A minibinder for the DUF3850 domain-containing protein

Target, DUF3850 domain-containing protein from Bacteria: MIHQLKVLPDYYQAVIDRRKTFEIRKNDRDFQVGDLVILKEFDGAEFTKRNAKAQITYICDYAQSEDYVVFSIKLIEIGSGRECQNVLT
Binder, the 85-residue starting design: SRARRELRRAARDVARAAREAEPGDQNPVIRALAPFFALMKRGEISGEEAMRAVREAFEQSPGVSPGLIENVMLNLDQHDRLLNQ

The two are predicted to dock like this:
């Protein structure tokens, strides 16, 4: 499964620098280990056309009564104004 | 207060998980952070309170890598920002 997620510029930069290696998101998409996420940089008004592809490597549900999930990501590919190359087989 | 005591306990648990985790294995740290994300979502603590408590706990726990500390702080900050949008 492939998910597209908006990421504010400061956090997008931290992900591609590998300073930020996990995400907390609303659990509205049945995230599973092995799924792809396309992190699309969004400045609050527009997509900046920077994007990155990552794979979910671990998932932690931090409350059953809460619809949030925390997941680890492994960066696969960084794009800029272009379609990311799919490197998953 | 109860929330403040819970916050300090959770912060110590994060620091302990960070010390005990295998190199490159951050899953125990992520699990230990769950109470912070829940408390923040419920509005029982602020993002500033969470980051301060975690920073203080890491200061009491030598040997935790600065990179792991930064990673944790970025995620607490992001969660706080998302909750306030």
């Amino acid at each position: 499964m492939i998910h597209q997620l908006k990421v504010l510029p400061d956090y997008y930069q931290a992900v591609i620098d590998r300073r930020k290696t996990f995400e907390i998101r609303k659990n509205d998409r049945d995230f599973q280990v092995g799924d792809l996420v396309i992190l699309k940089e969004f400045d609050g008004a527009e997509f900046t056309k920077r994007n990155a592809k990552a794979q979910i490597t671990y998932i932690c549900d931090y409350a059953q009564s809460e619809d949030y999930v925390v997941f680890s990501i492994k960066l696969i590919e960084i794009g800029s104004g272009r379609e990311c190359q799919n490197v998953l087989t | 207060s109860r929330a403040r005591r819970e916050l300090r306990r959770a912060a110590r648990d994060v620091a302990r998980a960070a010390r005990e985790a295998e190199p490159g294995d951050q899953n125990p740290v992520i699990r230990a952070l769950a109470p912070f994300f829940a408390l923040m979502k419920r509005g029982e603590i602020s993002g500033e309170e969470a980051m301060r408590a975690v920073r203080e706990a890491f200061e009491q726990s030598p040997g935790v890598s600065p990179g792991l500390i930064e990673n944790v702080m970025l995620n607490l900050d992001q969660h706080d920002r998302l909750l306030n949008q």

Every structure and binding outcome described here comes from a prediction model; none has been measured in a laboratory.

Q: The starting sequence is the first working design. What happens in a mutant with Ile30 to Tyr and Arg81 to Lys? Ile30, on binder helix 2, lies against target Phe22, Tyr58, Cys60 and Val70. Arg81, on helix 4, lies against target Leu8 and Tyr11 and hydrogen-bonds to Tyr11.

A: This pair is predicted to impair binding severely, so the working design is unchanged. The model settles on no placement for the mutant, leaving no new contacts to read. Tyrosine is bulkier than isoleucine and carries a polar hydroxyl, which may suit these surroundings poorly, but the two substitutions are not separated.

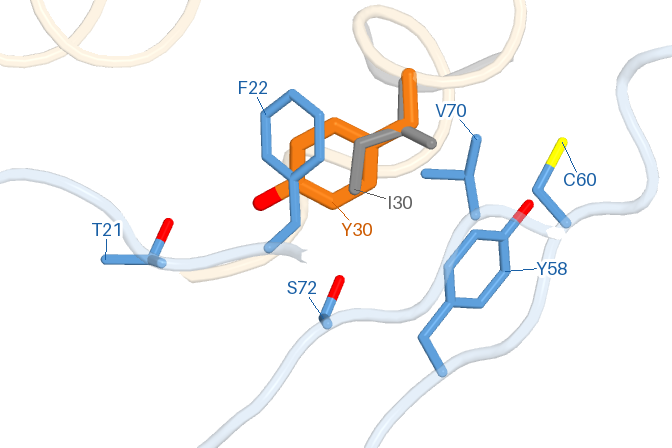
Close-up of Ile30 to Tyr, with the old side chain gray, the new one orange, and target residues including Phe22, Tyr58, Cys60 and Val70 blue. The close-ups each come from a single predicted structure, whose polar contacts are dashed; the description keeps to bonds found in a majority of the models.

Q: What do Glu70 to Tyr and Asn71 to Asp do together? Both residues sit on helix 4. Glu70 forms a salt bridge with target Arg19. Asn71 touches Arg19, Lys20 and Phe22, and its side chain hydrogen-bonds to Thr21, including that residue's backbone.

A: The mutant ranks far worse, and the working design stays. Again the predicted complex has no dependable arrangement. Tyrosine has no negative charge to pair with Arg19, which probably contributes; the share due to Asp71 is unknown.

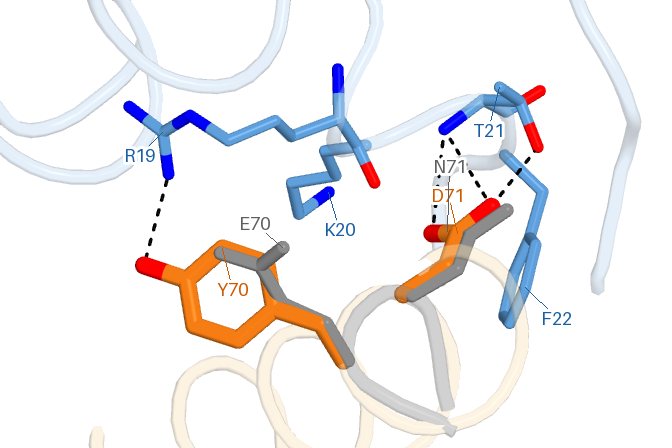
Close-up of Asn71 to Asp and Glu70 to Tyr, with target residues Arg19, Lys20, Thr21 and Phe22.

Q: How does the working design respond to Leu33 to Tyr plus Gln78 to Val? Leu33, on helix 2, rests on target Phe22. Gln78, on helix 4, touches Tyr11 and hydrogen-bonds to Lys20 and Glu23.

A: The predicted effect is strongly negative, and neither substitution is kept. No reliable pose emerges to show what replaces the old contacts. One likely factor is that valine's side chain cannot hydrogen-bond to Lys20 or Glu23 as glutamine does.

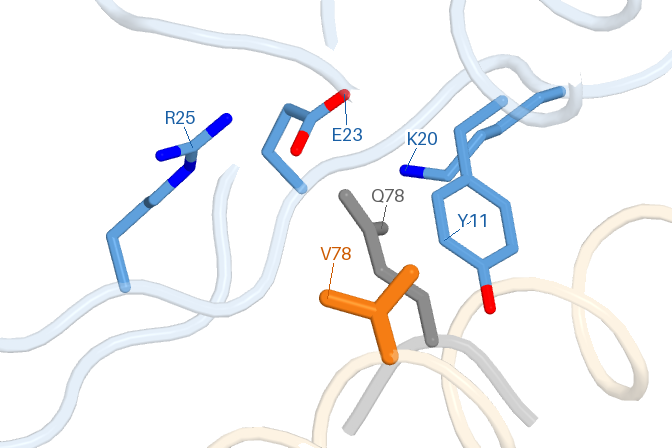
Close-up of Gln78 to Val, with target residues Tyr11, Lys20, Glu23 and Arg25.

Q: What follows from Gln26 to Tyr, Pro35 to Met and Arg81 to His? On helix 2, Gln26 hydrogen-bonds to target Thr21, while Pro35 has no lasting target contact. Arg81, on helix 4, meets Leu8 and Tyr11.

A: The predicted effect is close to neutral, and the working design remains as it was. Tyr26 finds no lasting partner, Met35 reaches target Ala63, and His81 keeps its contact and hydrogen bond with Tyr11 but loses Leu8. Elsewhere, Ala34 gains Cys60 and Asn75 gains Ile24, while Ile30 loses Cys60 and Phe37 loses Val70. These gains and losses may roughly cancel.

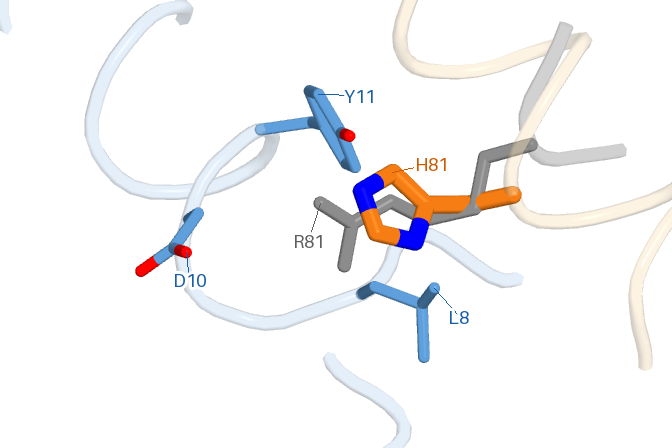
Close-up of Arg81 to His, with target residues Leu8, Asp10 and Tyr11.

Q: What is the result of Asn27 to Glu with Leu83 to Arg? Asn27, on helix 2, lies against target Tyr58; Leu83, on helix 4, lies against target Tyr68.

A: This mutant is expected to reduce affinity, though not drastically, and is set aside. Glu27 still touches Tyr58, but Arg83 has no stable target contact, and nearby Leu74 no longer touches Lys20. Swapping a nonpolar side chain for a charged one beside Tyr68 may be part of the cost.

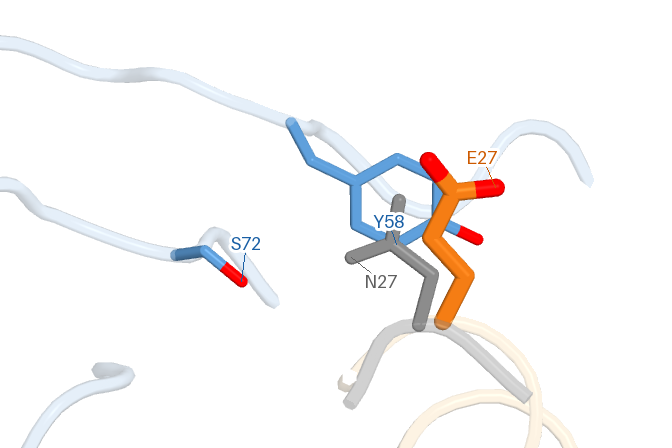
Close-up of Asn27 to Glu, with target residues Tyr58 and Ser72.

Q: What do Leu33 to Met and Asn71 to His bring? Leu33 covers target Phe22, and Asn71 holds Thr21 by hydrogen bonds while touching Arg19, Lys20 and Phe22.

A: They are predicted to hurt badly, and the working design stands. The model cannot place this complex with any certainty. Histidine's ring is bulkier than asparagine's small amide, which may disturb the Thr21 contacts, although Met33 could also matter.

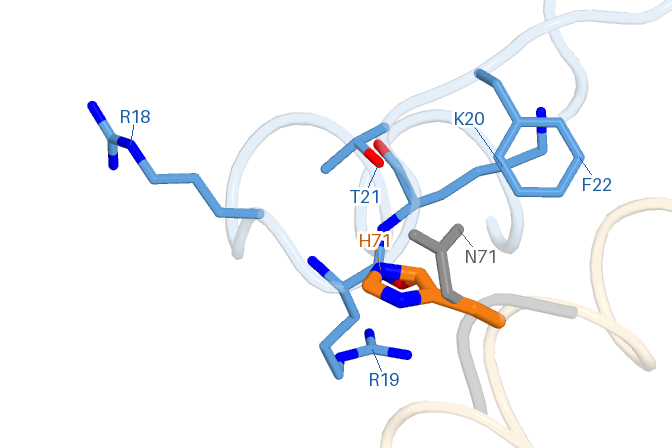
Close-up of Asn71 to His, with target residues including Arg19, Lys20, Thr21 and Phe22.

Q: And Leu33 to Ile, Glu70 to Ala and Gln78 to Phe in one mutant? The old residues supply, in turn, contact with Phe22, the salt bridge to Arg19, and hydrogen bonds to Lys20 and Glu23.

A: It ranks far worse, so nothing carries forward. No trustworthy interface is predicted. Alanine has no charge for Arg19 and phenylalanine's side chain cannot hydrogen-bond, so lost polar pairing is a reasonable suspicion.

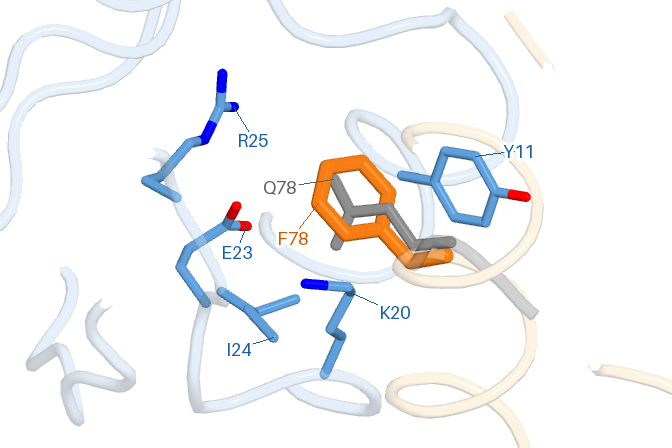
Close-up of Gln78 to Phe, laid onto the earlier design's pose, with target residues including Tyr11, Lys20 and Glu23.

Q: What if Glu70 becomes Tyr while Gln78 becomes Trp? These helix 4 residues engage target Arg19 and, for Gln78, Tyr11, Lys20 and Glu23.

A: Binding is predicted to suffer greatly, and the working design is retained. The modelled complex is too uncertain to yield contacts. Tyr70 again lacks the charge to pair with Arg19, and Trp78 is much larger than glutamine; either could contribute.

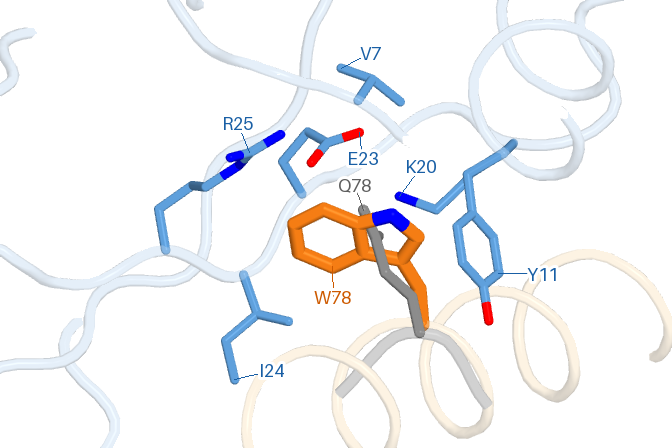
Close-up of Gln78 to Trp, laid onto the earlier design's pose, with target residues including Tyr11, Lys20 and Glu23.

Q: Does the working design accept Asn71 to Gln and Gln78 to Ile? Asn71 bonds to target Thr21, and Gln78 bonds to Lys20 and Glu23.

A: The predicted effect is heavily negative, and both are dropped. There is no settled pose. Gln71 keeps the amide but is longer, while Ile78 loses side-chain hydrogen bonding, so both positions are under suspicion and neither is isolated.

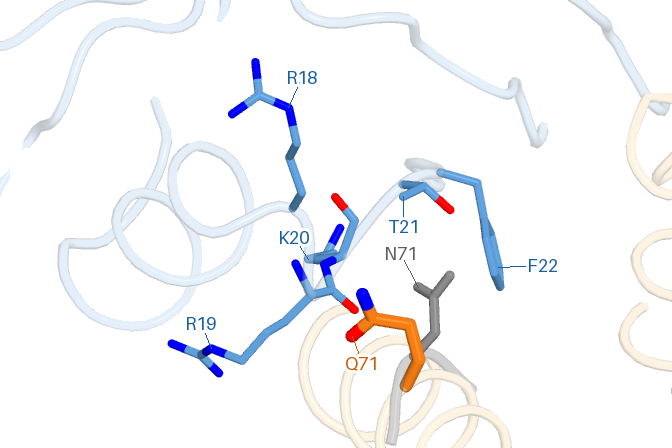
Close-up of Asn71 to Gln, laid onto the earlier design's pose, with target residues including Arg19, Lys20, Thr21 and Phe22.

Q: What do Ser65 to Pro, His79 to Phe and Arg81 to His do? Ser65 is in a binder loop without lasting target contact. On helix 4, His79 touches target Ile24 and Tyr68, and Arg81 meets Leu8 and Tyr11.

A: The mutant ranks better, and all three substitutions enter the working design. Phe79 keeps both contacts, His81 retains Leu8 but not Tyr11, and Pro65 remains clear of the target. Phenylalanine is less polar than histidine and still aromatic, which may suit Ile24 and Tyr68; the gain belongs to the trio, however.

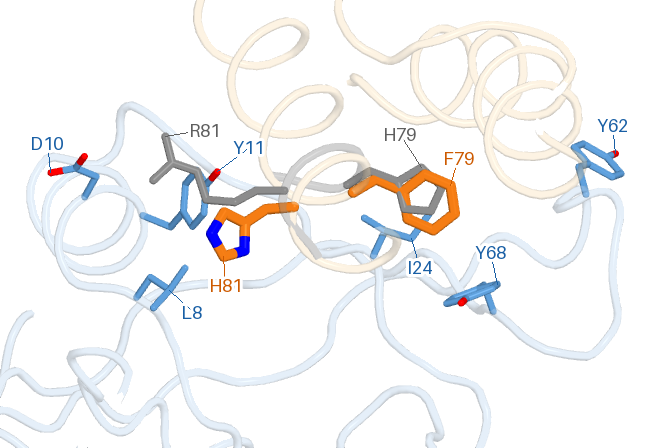
Close-up of His79 to Phe and Arg81 to His, with target residues including Leu8, Tyr11, Ile24 and Tyr68.

Q: In this updated design, what do Asn71 to Trp and Leu74 to Gln cause? Asn71 keeps its earlier contacts around target Thr21. Leu74, also on helix 4, now touches Ala14, Arg19 and Lys20.

A: They are predicted to impair binding by a wide margin, and the working design holds. The model offers no firm placement. Tryptophan is far bulkier than asparagine, a plausible problem, but Gln74 may share the blame.

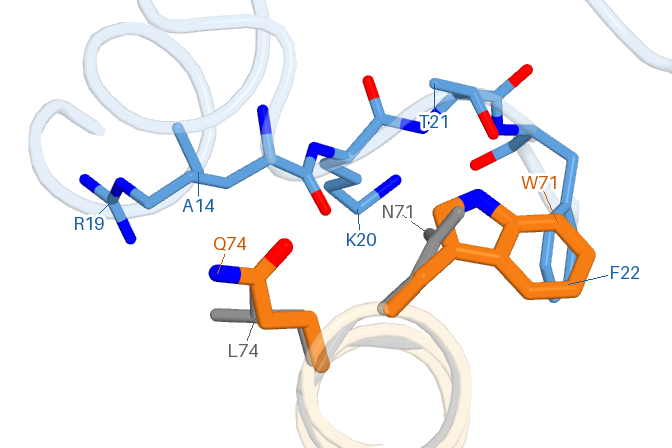
Close-up of Asn71 to Trp and Leu74 to Gln, laid onto the earlier design's pose, with target residues including Ala14, Arg19, Lys20 and Thr21.

Q: What about Phe37 to His, Asn71 to His and Phe79 to Leu? Phe37, on helix 2, touches target Ile24 and Val70; Phe79 touches Ile24 and Tyr68; Asn71 bonds to Thr21.

A: Affinity is expected to fall sharply, so the working design does not change. No stable interface can be read. Histidine is more polar than phenylalanine, a possible mismatch for Ile24 and Val70, though three substitutions are entangled here.

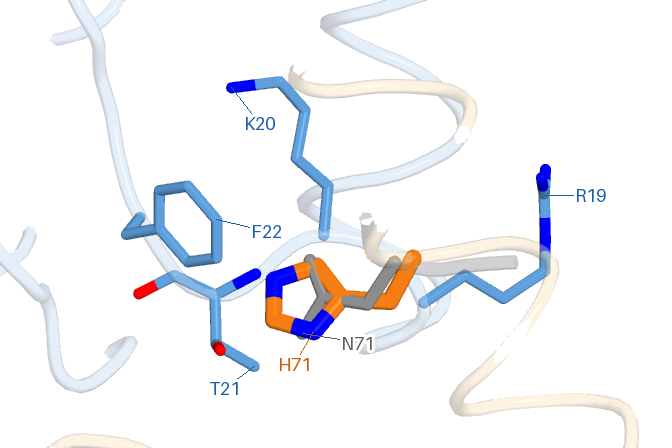
Close-up of Asn71 to His, with target residues Arg19, Lys20, Thr21 and Phe22.

Q: What do Met51 to Arg and Val72 to Ile do? Met51 is on helix 3 and Val72 on helix 4, and neither has a lasting contact with the target.

A: The pair is predicted to improve binding, and both join the working design. Ile72 now grazes target Phe22, and the backbone of Gln78 gains a hydrogen bond to Tyr11. Isoleucine's slightly larger side chain may account for the touch on Phe22. Arg51 still meets nothing on the target, so its role is unexplained.

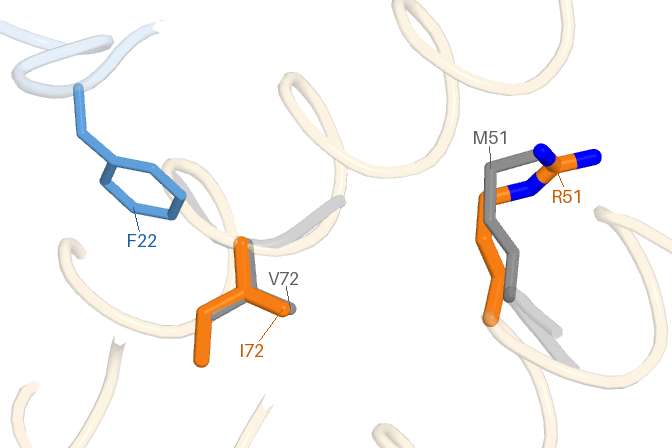
Close-up of Val72 to Ile and Met51 to Arg, with target residue Phe22.

Q: What happens when Asn27 becomes Gly and Ile72 returns to Val? Asn27 lies against target Tyr58, and Ile72 lightly meets Phe22.

A: The mutant ranks about level, and the working design keeps Asn27 and Ile72. Gly27 has only a faint contact with Tyr58, and Val72 has none that lasts. Leu82 gains Ile24, while Arg31 loses Cys60. The small losses may be offset by that gain.

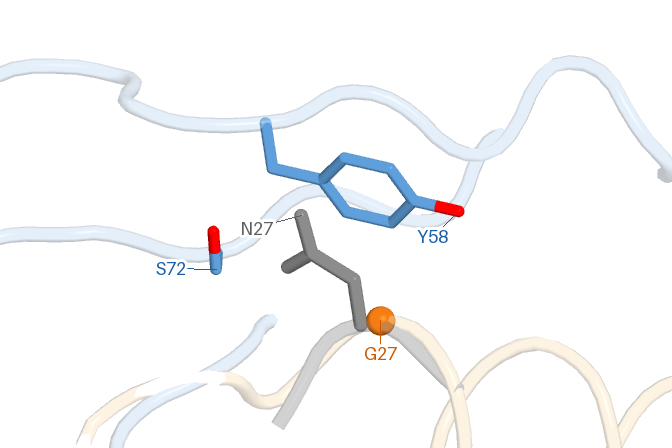
Close-up of Asn27 to Gly, with target residues Tyr58 and Ser72.

Q: What is the effect of Ile30 to Val and Phe79 to Gln? Ile30 touches target Phe22, Tyr58, Cys60 and Val70; Phe79 touches Ile24 and Tyr68.

A: It is predicted to hurt a great deal, and neither is adopted. Val30 keeps all its partners except Cys60, and Gln79 keeps Ile24 but loses Tyr68. Asn75 gains Ile24, yet the Gln78 backbone loses its bond to Tyr11. Glutamine is polar and not aromatic, perhaps a poor match for Tyr68.

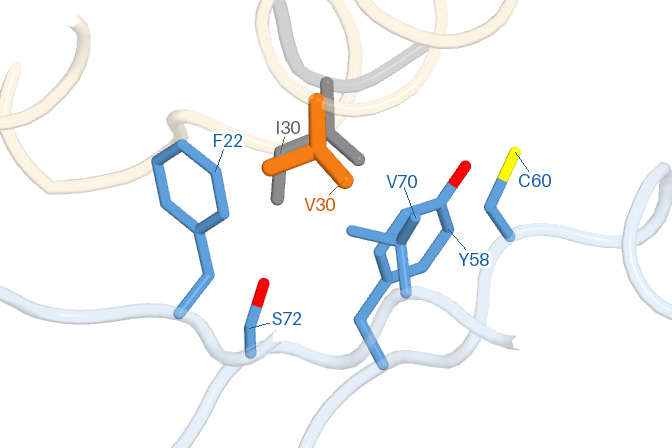
Close-up of Ile30 to Val, with target residues including Phe22, Tyr58, Cys60 and Val70.

Q: How does a mutant with Asn27 to Trp, Glu70 to Trp and His81 to Val fare? The old residues meet target Tyr58, Arg19 and Leu8 respectively, with Glu70 in a salt bridge.

A: It ranks far worse, and the working design persists. The predicted pose is not dependable. Tryptophan at 70 cannot supply the negative charge facing Arg19, a likely but unisolated cause.

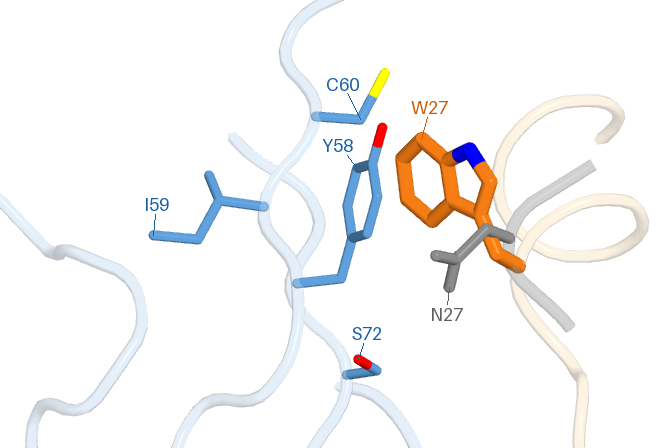
Close-up of Asn27 to Trp, with target residues including Tyr58, Cys60 and Ser72.

Q: What do Lys41 to Gln and Ile72 to His change? Lys41, on helix 2, touches target Tyr68 and forms a salt bridge with Asp67. Ile72 grazes Phe22.

A: The predicted effect is negative, and both are rejected. Gln41 hydrogen-bonds to Asp67 and still touches Tyr68, while His72 rests on Phe22. Asn27 gains a hydrogen bond to Ser72, but Gln26 loses Thr21, and Ile30 loses Cys60 and Val70. Neutral glutamine cannot form the salt bridge, which may explain some of the drop.

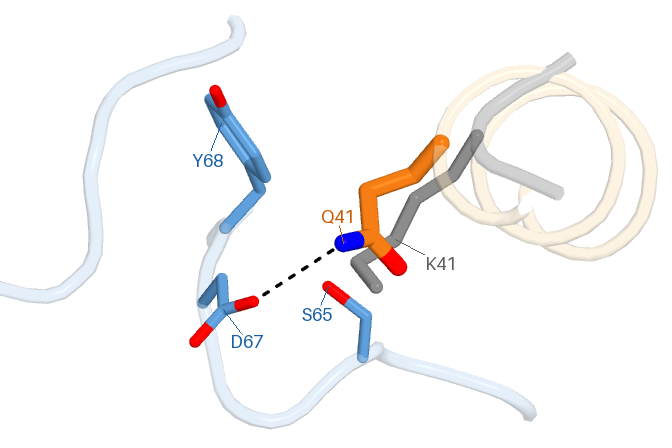
Close-up of Lys41 to Gln, with target residues Ser65, Asp67 and Tyr68.

Q: What do Val54 to Met and Leu82 to Gln do? Val54, on helix 3, has no lasting target contact; Leu82, on helix 4, only brushes target Ile24.

A: This mutant is expected to enhance affinity, and both substitutions are carried forward. The Gln82 side chain hydrogen-bonds to the backbone of Ile24, something leucine's side chain cannot do, while Arg31 loses Cys60. Met54 stays away from the target, so any contribution from it is not explained by contacts.

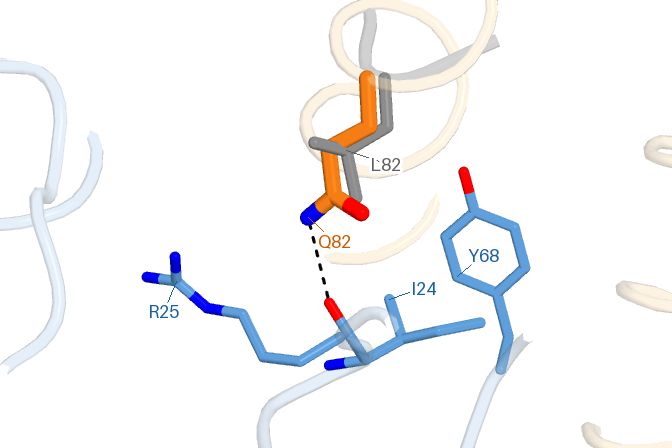
Close-up of Leu82 to Gln, with target residues Ile24, Arg25 and Tyr68.

That last working design is the best overall, and is predicted to bind far better than the start. It carries Arg51, Met54, Pro65, Ile72, Phe79, His81 and Gln82.

Final design: SRARRELRRAARDVARAAREAEPGDQNPVIRALAPFFALMKRGEISGEEARRAMREAFEQSPGVPPGLIENIMLNLDQFDHQLNQ

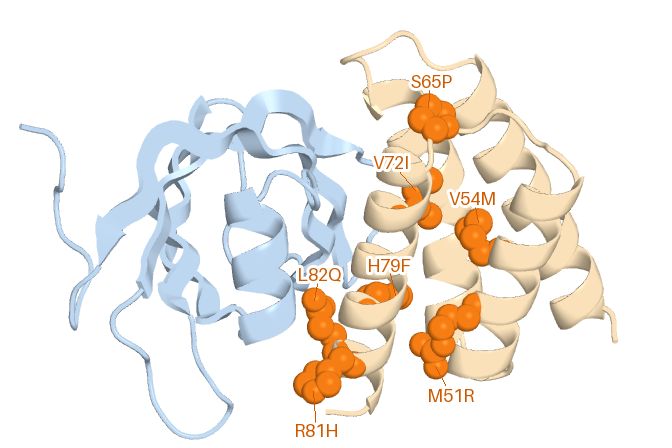
The whole final complex, target pale blue and binder pale orange, with the side chains that differ from the start as orange spheres.

What does this target want from a binder? The predictions favor a nonpolar helix 2 face, with Ile30, Leu33 and Phe37 against target Phe22, Ile24, Tyr58, Cys60 and Val70. Every replacement tried at these three positions appears in a mutant that ranks far worse, though always alongside other substitutions. Lys41 at the edge suits Asp67 through its positive charge.

On helix 4, the predictions favor a negative charge at Glu70 for Arg19, a compact amide at Asn71 for Thr21, and a hydrogen-bonding glutamine at 78 for Lys20 and Glu23. No replacement tried at these positions escapes a large predicted loss, but none is tested alone. Position 79 appears to want an aromatic, nonpolar side chain near Ile24 and Tyr68, and position 82 a polar one that can reach the Ile24 backbone. Leu83 is best left nonpolar beside Tyr68.

Some places look more forgiving: Gly27 and Tyr26 each occur in mutants that rank about level, and His81 is accepted in place of arginine. The substitutions to avoid are those that remove charge at 70, enlarge 71, or strip hydrogen bonding from 78. Gains at positions away from the target remain unexplained, and should be treated as tentative.